# Nanobody variants against the Tox-PAAR-like domain-containing protein

Target, Tox-PAAR-like domain-containing protein: MFPASTKQAGQCFAFPDVCKTPSPGGPVPIPYPNIGMVMQVQQESTKVKFAGKGAVTKKSKMNRSQGDEAGTAGGVVSNQNMGPVAYKQGSDKVKVEGQPTQHLTAMTGHNGSNANMPAGLQVVPSQVRVLVGL

Starting nanobody: QVQLQESGGGLVQAGGSLRLSCKASGITLRTNPVTWYRQAPGKERELVALITIYDHTKTVDSVKGRFTISRDNVQNTVYLEMNNLKPEDTAVYYCNALDPLRLPTYWGQGTQVTVSS

Every structure and every effect on binding described here is computed: presumably a reasonable guess, but not a laboratory measurement.

## CDR3 position 100 and CDR1 position 33

Variant 1 carries the mutation P100K. In the starting nanobody, P100 sits in CDR3, where its backbone hydrogen-bonds to target Q11 and its side chain rests against target V124. Predicted binding is improved, and K100 enters the template. The lysine shows the same two contacts as the proline, so the contacts do not explain the gain.

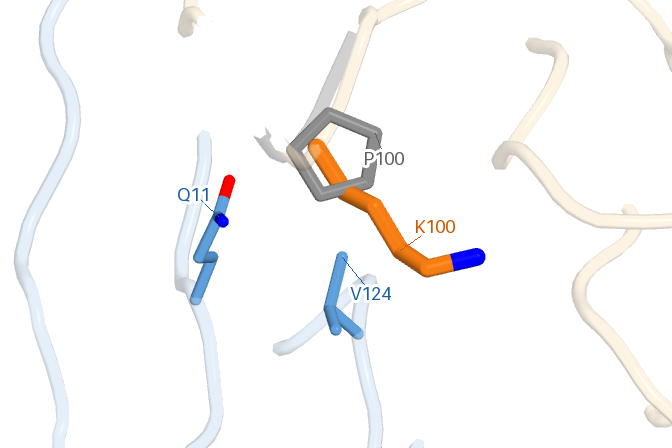
P100K in CDR3, with the old side chain in gray, the new one in orange and target residues Q11 and V124 in blue. Only one of the repeated predictions is pictured each time, with dashes for its possible hydrogen bonds; the text goes by what most predictions agree on, which may be fewer bonds.

Variant 2 combines P33L with K100P, which restores the original residue at 100. P33, in CDR1, lies against target V123 and V124; K100 has the Q11 and V124 contacts just described. Predicted binding is greatly reduced, and the template stays as it was. The model no longer places the binder with confidence, so there are no new contacts to read. The two mutations came together, and neither can be singled out here.

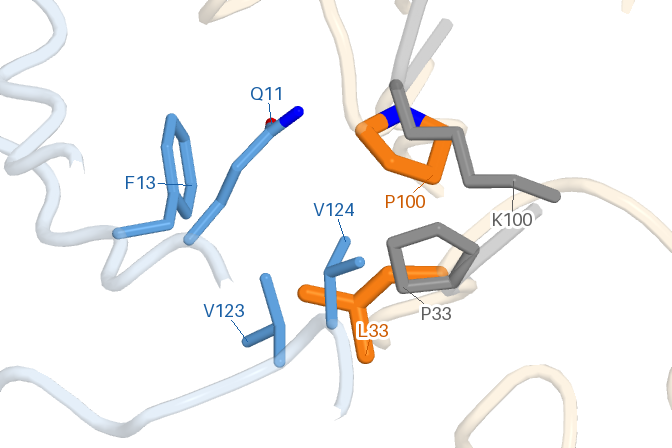
P33L and K100P laid onto the template's pose, near target residues Q11, F13, V123 and V124.

## CDR3 position 105 and CDR2 position 50

Variant 3 tests T105D alone. T105, in CDR3, packs against the aromatic ring of target F13. The mutation leaves predicted binding greatly reduced, with no reliable placement, and is not carried forward. A likely reason is charge: threonine is small and neutral, whereas aspartate brings a negative charge to a greasy aromatic surface.

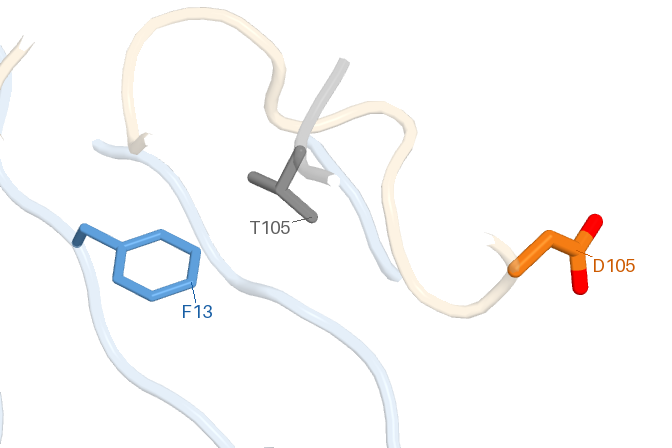
T105D laid onto the template's pose, facing target residue F13.

Variant 4 joins T105D to two CDR2 mutations, L50M and Y54L. In the template, L50 packs on target L121 and V123, and Y54 on target V128. Again predicted binding is greatly reduced, the pose is uncertain, and the template is unchanged. T105D alone already has this effect, so the variant says little about L50M or Y54L.

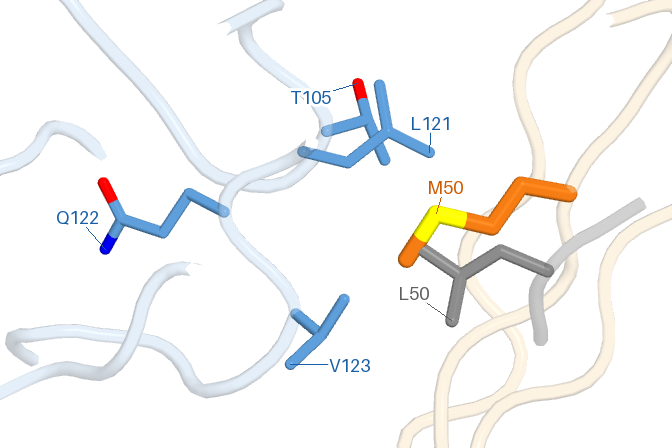
L50M in CDR2, with target residues T105, L121, Q122 and V123.

Variant 5 pairs P33A with L50Y. Both old residues face target V123; P33 also meets V124, and L50 also meets L121. Predicted binding falls greatly, no trustworthy pose emerges, and the template stands. Size may matter: alanine fills less space than proline, and tyrosine needs more than leucine. The variant does not separate the two.

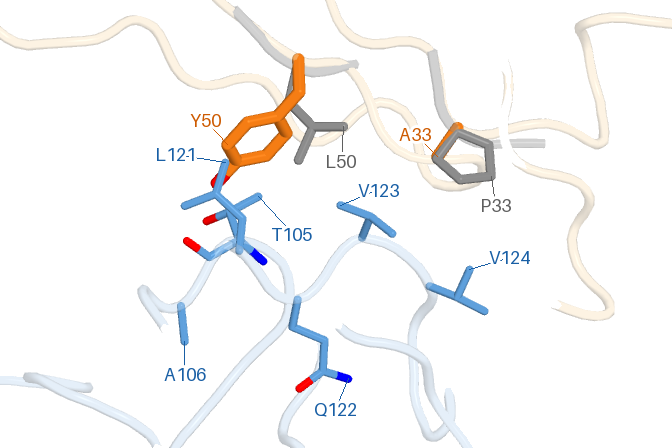
P33A and L50Y laid onto the template's pose, near target residues T105, A106, L121, Q122, V123 and V124.

Variant 6 isolates L50M, replacing the leucine that packs on target L121 and V123. Predicted binding is greatly reduced, and L50 remains in the template. Yet M50 holds both old contacts and adds target T105. The contacts do not explain this result; a longer contact list is evidently no guarantee.

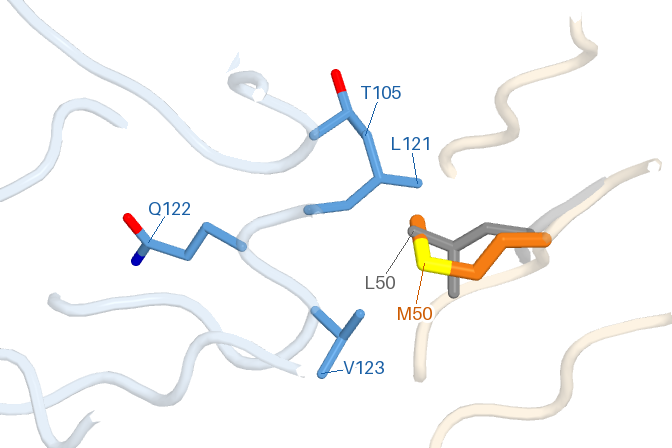
L50M as a single mutation, with target residues T105, L121, Q122 and V123.

Variant 7 combines L50M, I53T and T105D. I53, in CDR2, packs on target P125, while L50 and T105 have the contacts given above. Predicted binding is greatly reduced, without a dependable pose, and nothing is carried forward. L50M and T105D each do this alone in the same template, so the effect of I53T stays hidden.

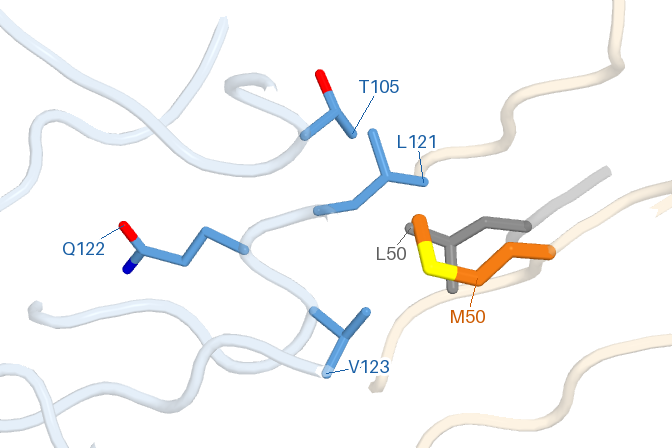
L50M from the variant that also carries I53T and T105D, with target residues T105, L121, Q122 and V123.

## CDR3 positions 96 and 98

Variant 8 makes two CDR3 mutations, N96D and L98I. N96 touches target F13 only lightly, and L98 makes slight contact with target Q11, I35, V123 and V124. Predicted binding is greatly reduced, the placement is unsure, and the template holds. A negative charge at 96, near F13, is a plausible cost, but L98I is not tested separately.

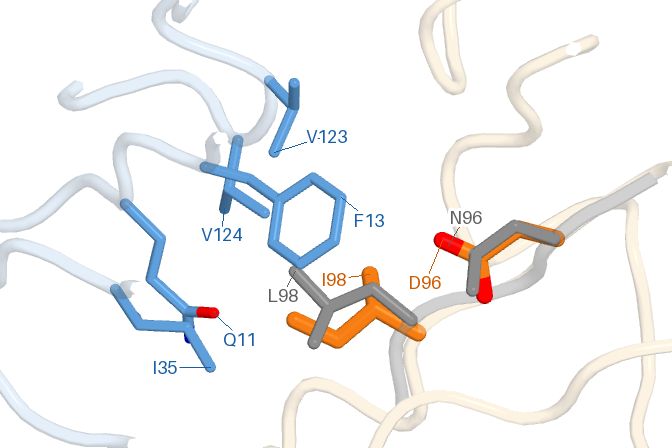
N96D and L98I laid onto the template's pose, near target residues Q11, F13, I35, V123 and V124.

Variant 9 brings together P33N, I53V and N96E. The old residues meet target V123 and V124 (P33), P125 (I53) and, faintly, F13 (N96). Predicted binding drops greatly, once more with no settled pose, and the template is kept. Polar asparagine facing two valines and an acid near F13 are both possible causes; the variant cannot rank them.

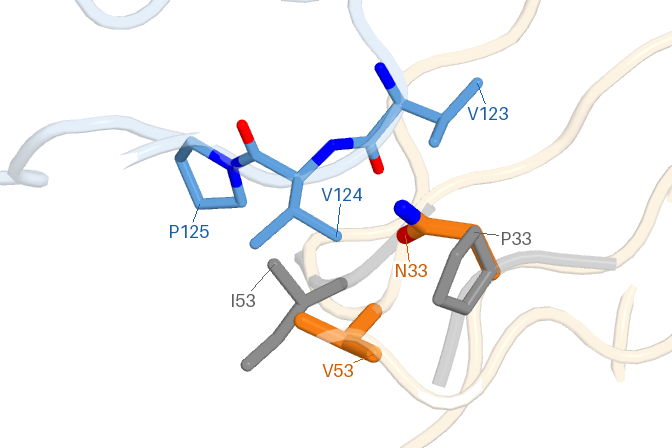
P33N and I53V laid onto the template's pose, near target residues V123, V124 and P125.

## CDR2 positions 50 to 58

Variant 10 combines L50M, I53T and L101D. L50 packs on target L121 and V123, I53 on target P125, and L101, in CDR3, has no steady target contact. Predicted binding is improved, and all three mutations enter the template. M50 covers the same two residues as L50, while T53 gives up P125 for a backbone-to-backbone hydrogen bond with target V123. Elsewhere, Y54 reaches target P3, the H56 side chain hydrogen-bonds to the backbone of target M1, and L98 packs on target F13. These added contacts may account for the gain, though no single mutation can be credited.

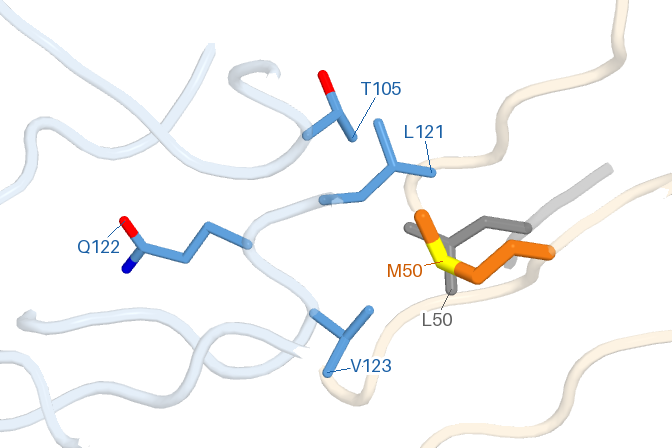
L50M from the variant that also carries I53T and L101D, with target residues T105, L121, Q122 and V123.

Variant 11 tests M50A, H56M and K100N. M50 packs on target L121 and V123; H56 bonds to the M1 backbone and packs on target F2, P3 and L104; K100 meets Q11 and V124. Predicted binding is greatly reduced, and the template does not change. A50 only grazes L121, M56 loses both M1 and P3, and L98 loses F13, whereas N100 repeats the lysine's contacts. The small alanine probably leaves space unfilled, and methionine cannot replace histidine's hydrogen bond.

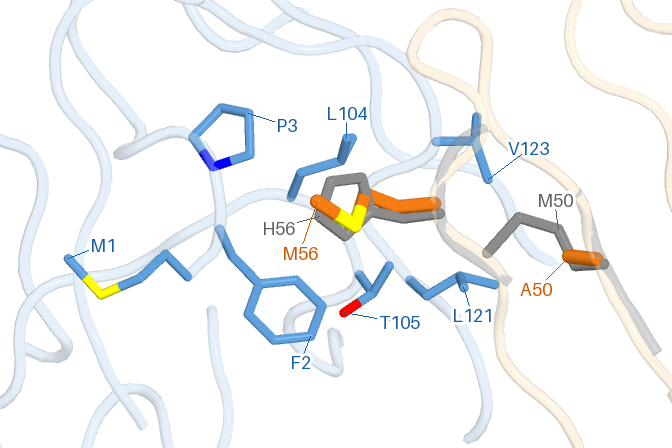
M50A and H56M, with target residues M1, F2, P3, L104, T105, L121 and V123.

Variant 12 makes three CDR2 mutations: T52V, Y54F and K58R. T52 packs on target L104 and V123, Y54 on P3, L104 and V128, and K58 on L121. Predicted binding is greatly reduced, so the template stays. V52 retains its contacts and R58 adds M107, but F54 is left with V128 alone. T53 also loses its backbone bond to V123, and L98 loses I35. Those losses may outweigh the gain at 58, with the responsible mutation unresolved.

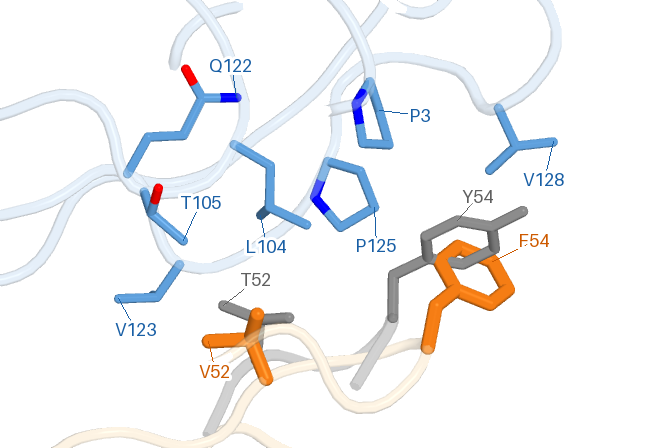
T52V and Y54F, with target residues P3, L104, T105, Q122, V123, P125 and V128.

Variant 13 combines P33Q, Y54T and K100T. It replaces the proline on V123 and V124, the tyrosine on P3, L104 and V128, and the lysine at Q11 and V124. Predicted binding is greatly reduced, no firm placement results, and the template is retained. Threonine is much smaller than tyrosine and has no ring to cover those three target residues, which may contribute.

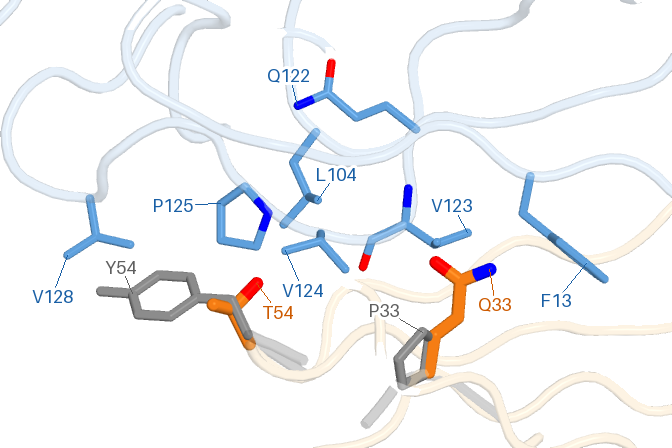
P33Q and Y54T laid onto the template's pose, near target residues F13, L104, Q122, V123, V124, P125 and V128.

Variant 14 carries T53S and D55G. T53 forms the backbone hydrogen bond with target V123, and D55 has no steady target contact. Predicted binding is improved, and both mutations join the template. S53 preserves the bond, G55 still touches nothing steadily, and Y54 now also packs on target P125. That extra tyrosine contact may help, but the two mutations are not separated.

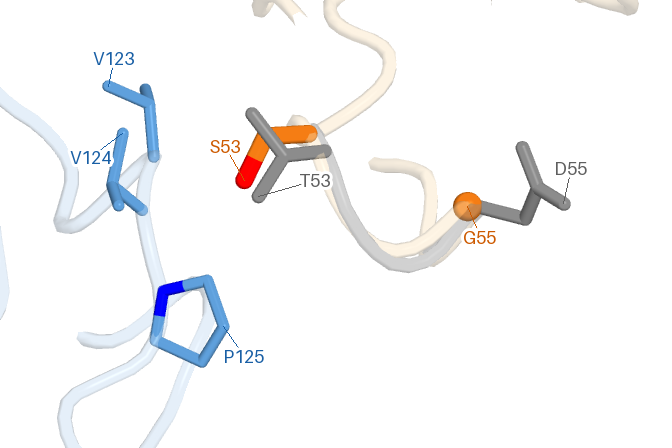
T53S and D55G, with target residues V123, V124 and P125.

## Positions 100, 33, 53 and 98 in the updated template

Variant 15 isolates K100P. K100 still has its backbone bond to target Q11 and its packing on V124. Predicted binding is greatly reduced, with the pose no longer certain, and K100 stays in the template. Proline is rigid and lacks a backbone N–H, so it may fit this loop less well, although the starting nanobody did accommodate it.

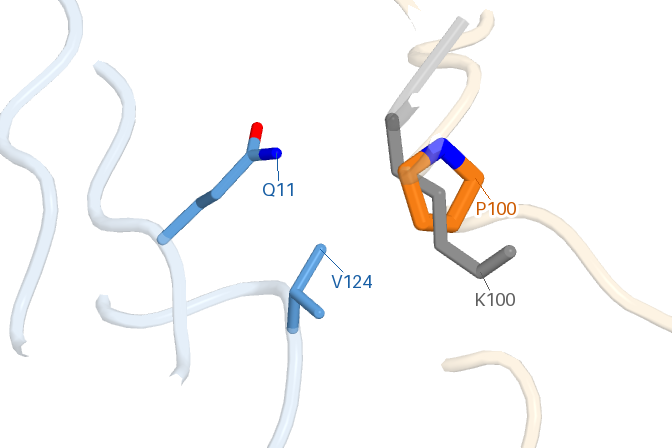
K100P as a single mutation, with target residues Q11 and V124.

Variant 16 combines P33W, M50L and S53M. P33 covers V123 and V124, M50 covers L121 and V123, and S53 bonds to the V123 backbone. Predicted binding is greatly reduced, confidence in the placement is lost, and the template persists. Tryptophan is far bulkier than proline and may crowd the valines, but the other two mutations could also contribute.

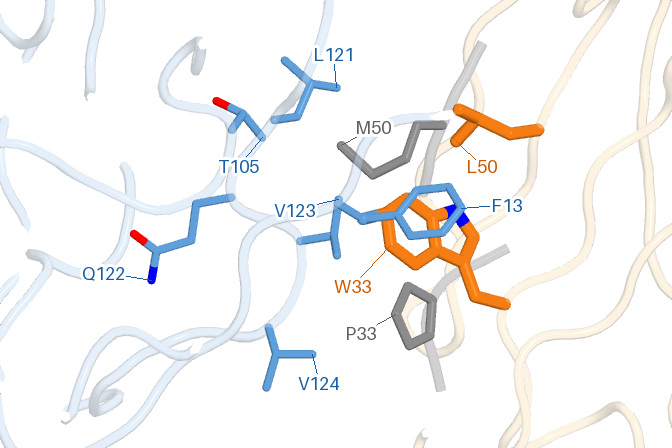
P33W and M50L, with target residues F13, T105, L121, Q122, V123 and V124.

Variant 17 tests S53T, Y54H and L98F. S53 has the V123 backbone bond, Y54 packs on P3, P125 and V128, and L98 packs on F13. Predicted binding is greatly reduced, and the mutations are dropped. F98 gains Q11, I35 and V123, and K58 gains T105, but T53 merely brushes P125 without the backbone bond, and H54 loses P3. The missing bond may matter more than the added packing.

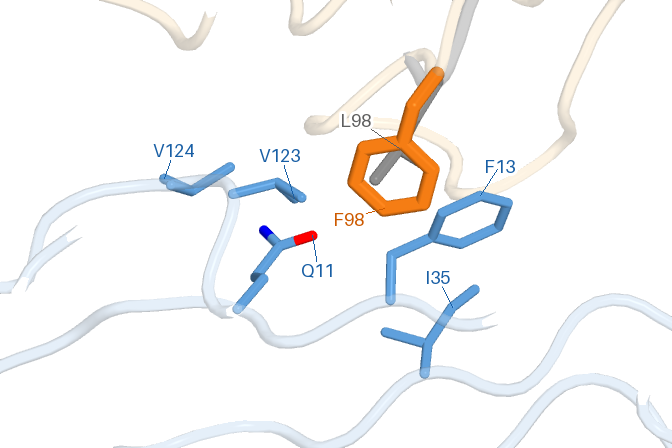
L98F in CDR3, with target residues Q11, F13, I35, V123 and V124.

## The resulting nanobody

The best design is the template from variant 14, with predicted binding far improved over the starting nanobody: QVQLQESGGGLVQAGGSLRLSCKASGITLRTNPVTWYRQAPGKERELVAMITSYGHTKTVDSVKGRFTISRDNVQNTVYLEMNNLKPEDTAVYYCNALDKDRLPTYWGQGTQVTVSS

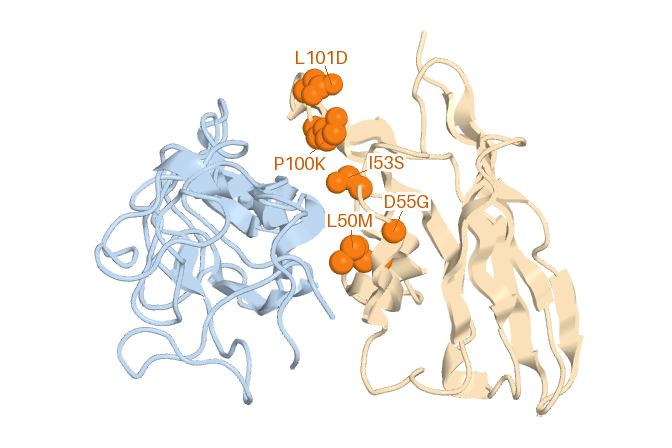
The whole complex, with the target in pale blue, the binder in pale orange and the side chains that differ from the start as orange spheres.

## What this target wants from a binder

The predictions favor a mostly greasy, closely fitted surface over target F13, L121, V123 and V124, with a few hydrogen bonds at its edges. The clearest lessons come from single mutations. Position 105 favors small, neutral threonine against F13, and aspartate should be avoided. Position 100 favors lysine over proline in both templates where the two are compared directly; asparagine and threonine fail there only in company.

Position 50 depends on context. Methionine alone is unfavorable in the earlier template but belongs to the improved combination with T53 and D101. A medium-sized greasy residue is the cautious choice, since alanine and tyrosine appear only in unsuccessful combinations.

Position 53 seems to need a residue that lets its backbone bond to V123. Serine is the best supported, and threonine works in one setting but not another. At 54, tyrosine spans P3, P125 and V128, while histidine at 56 adds a bond to the M1 backbone. Their replacements do poorly, though always alongside other mutations.

Proline at 33 is also worth keeping: leucine, alanine, asparagine, glutamine and tryptophan all accompany large losses, but none is tested alone. The same caution applies to avoiding acids at 96 and to retaining leucine at 98. Finally, extra contacts should not be trusted by themselves, as L50M alone and the variant with L98F both show.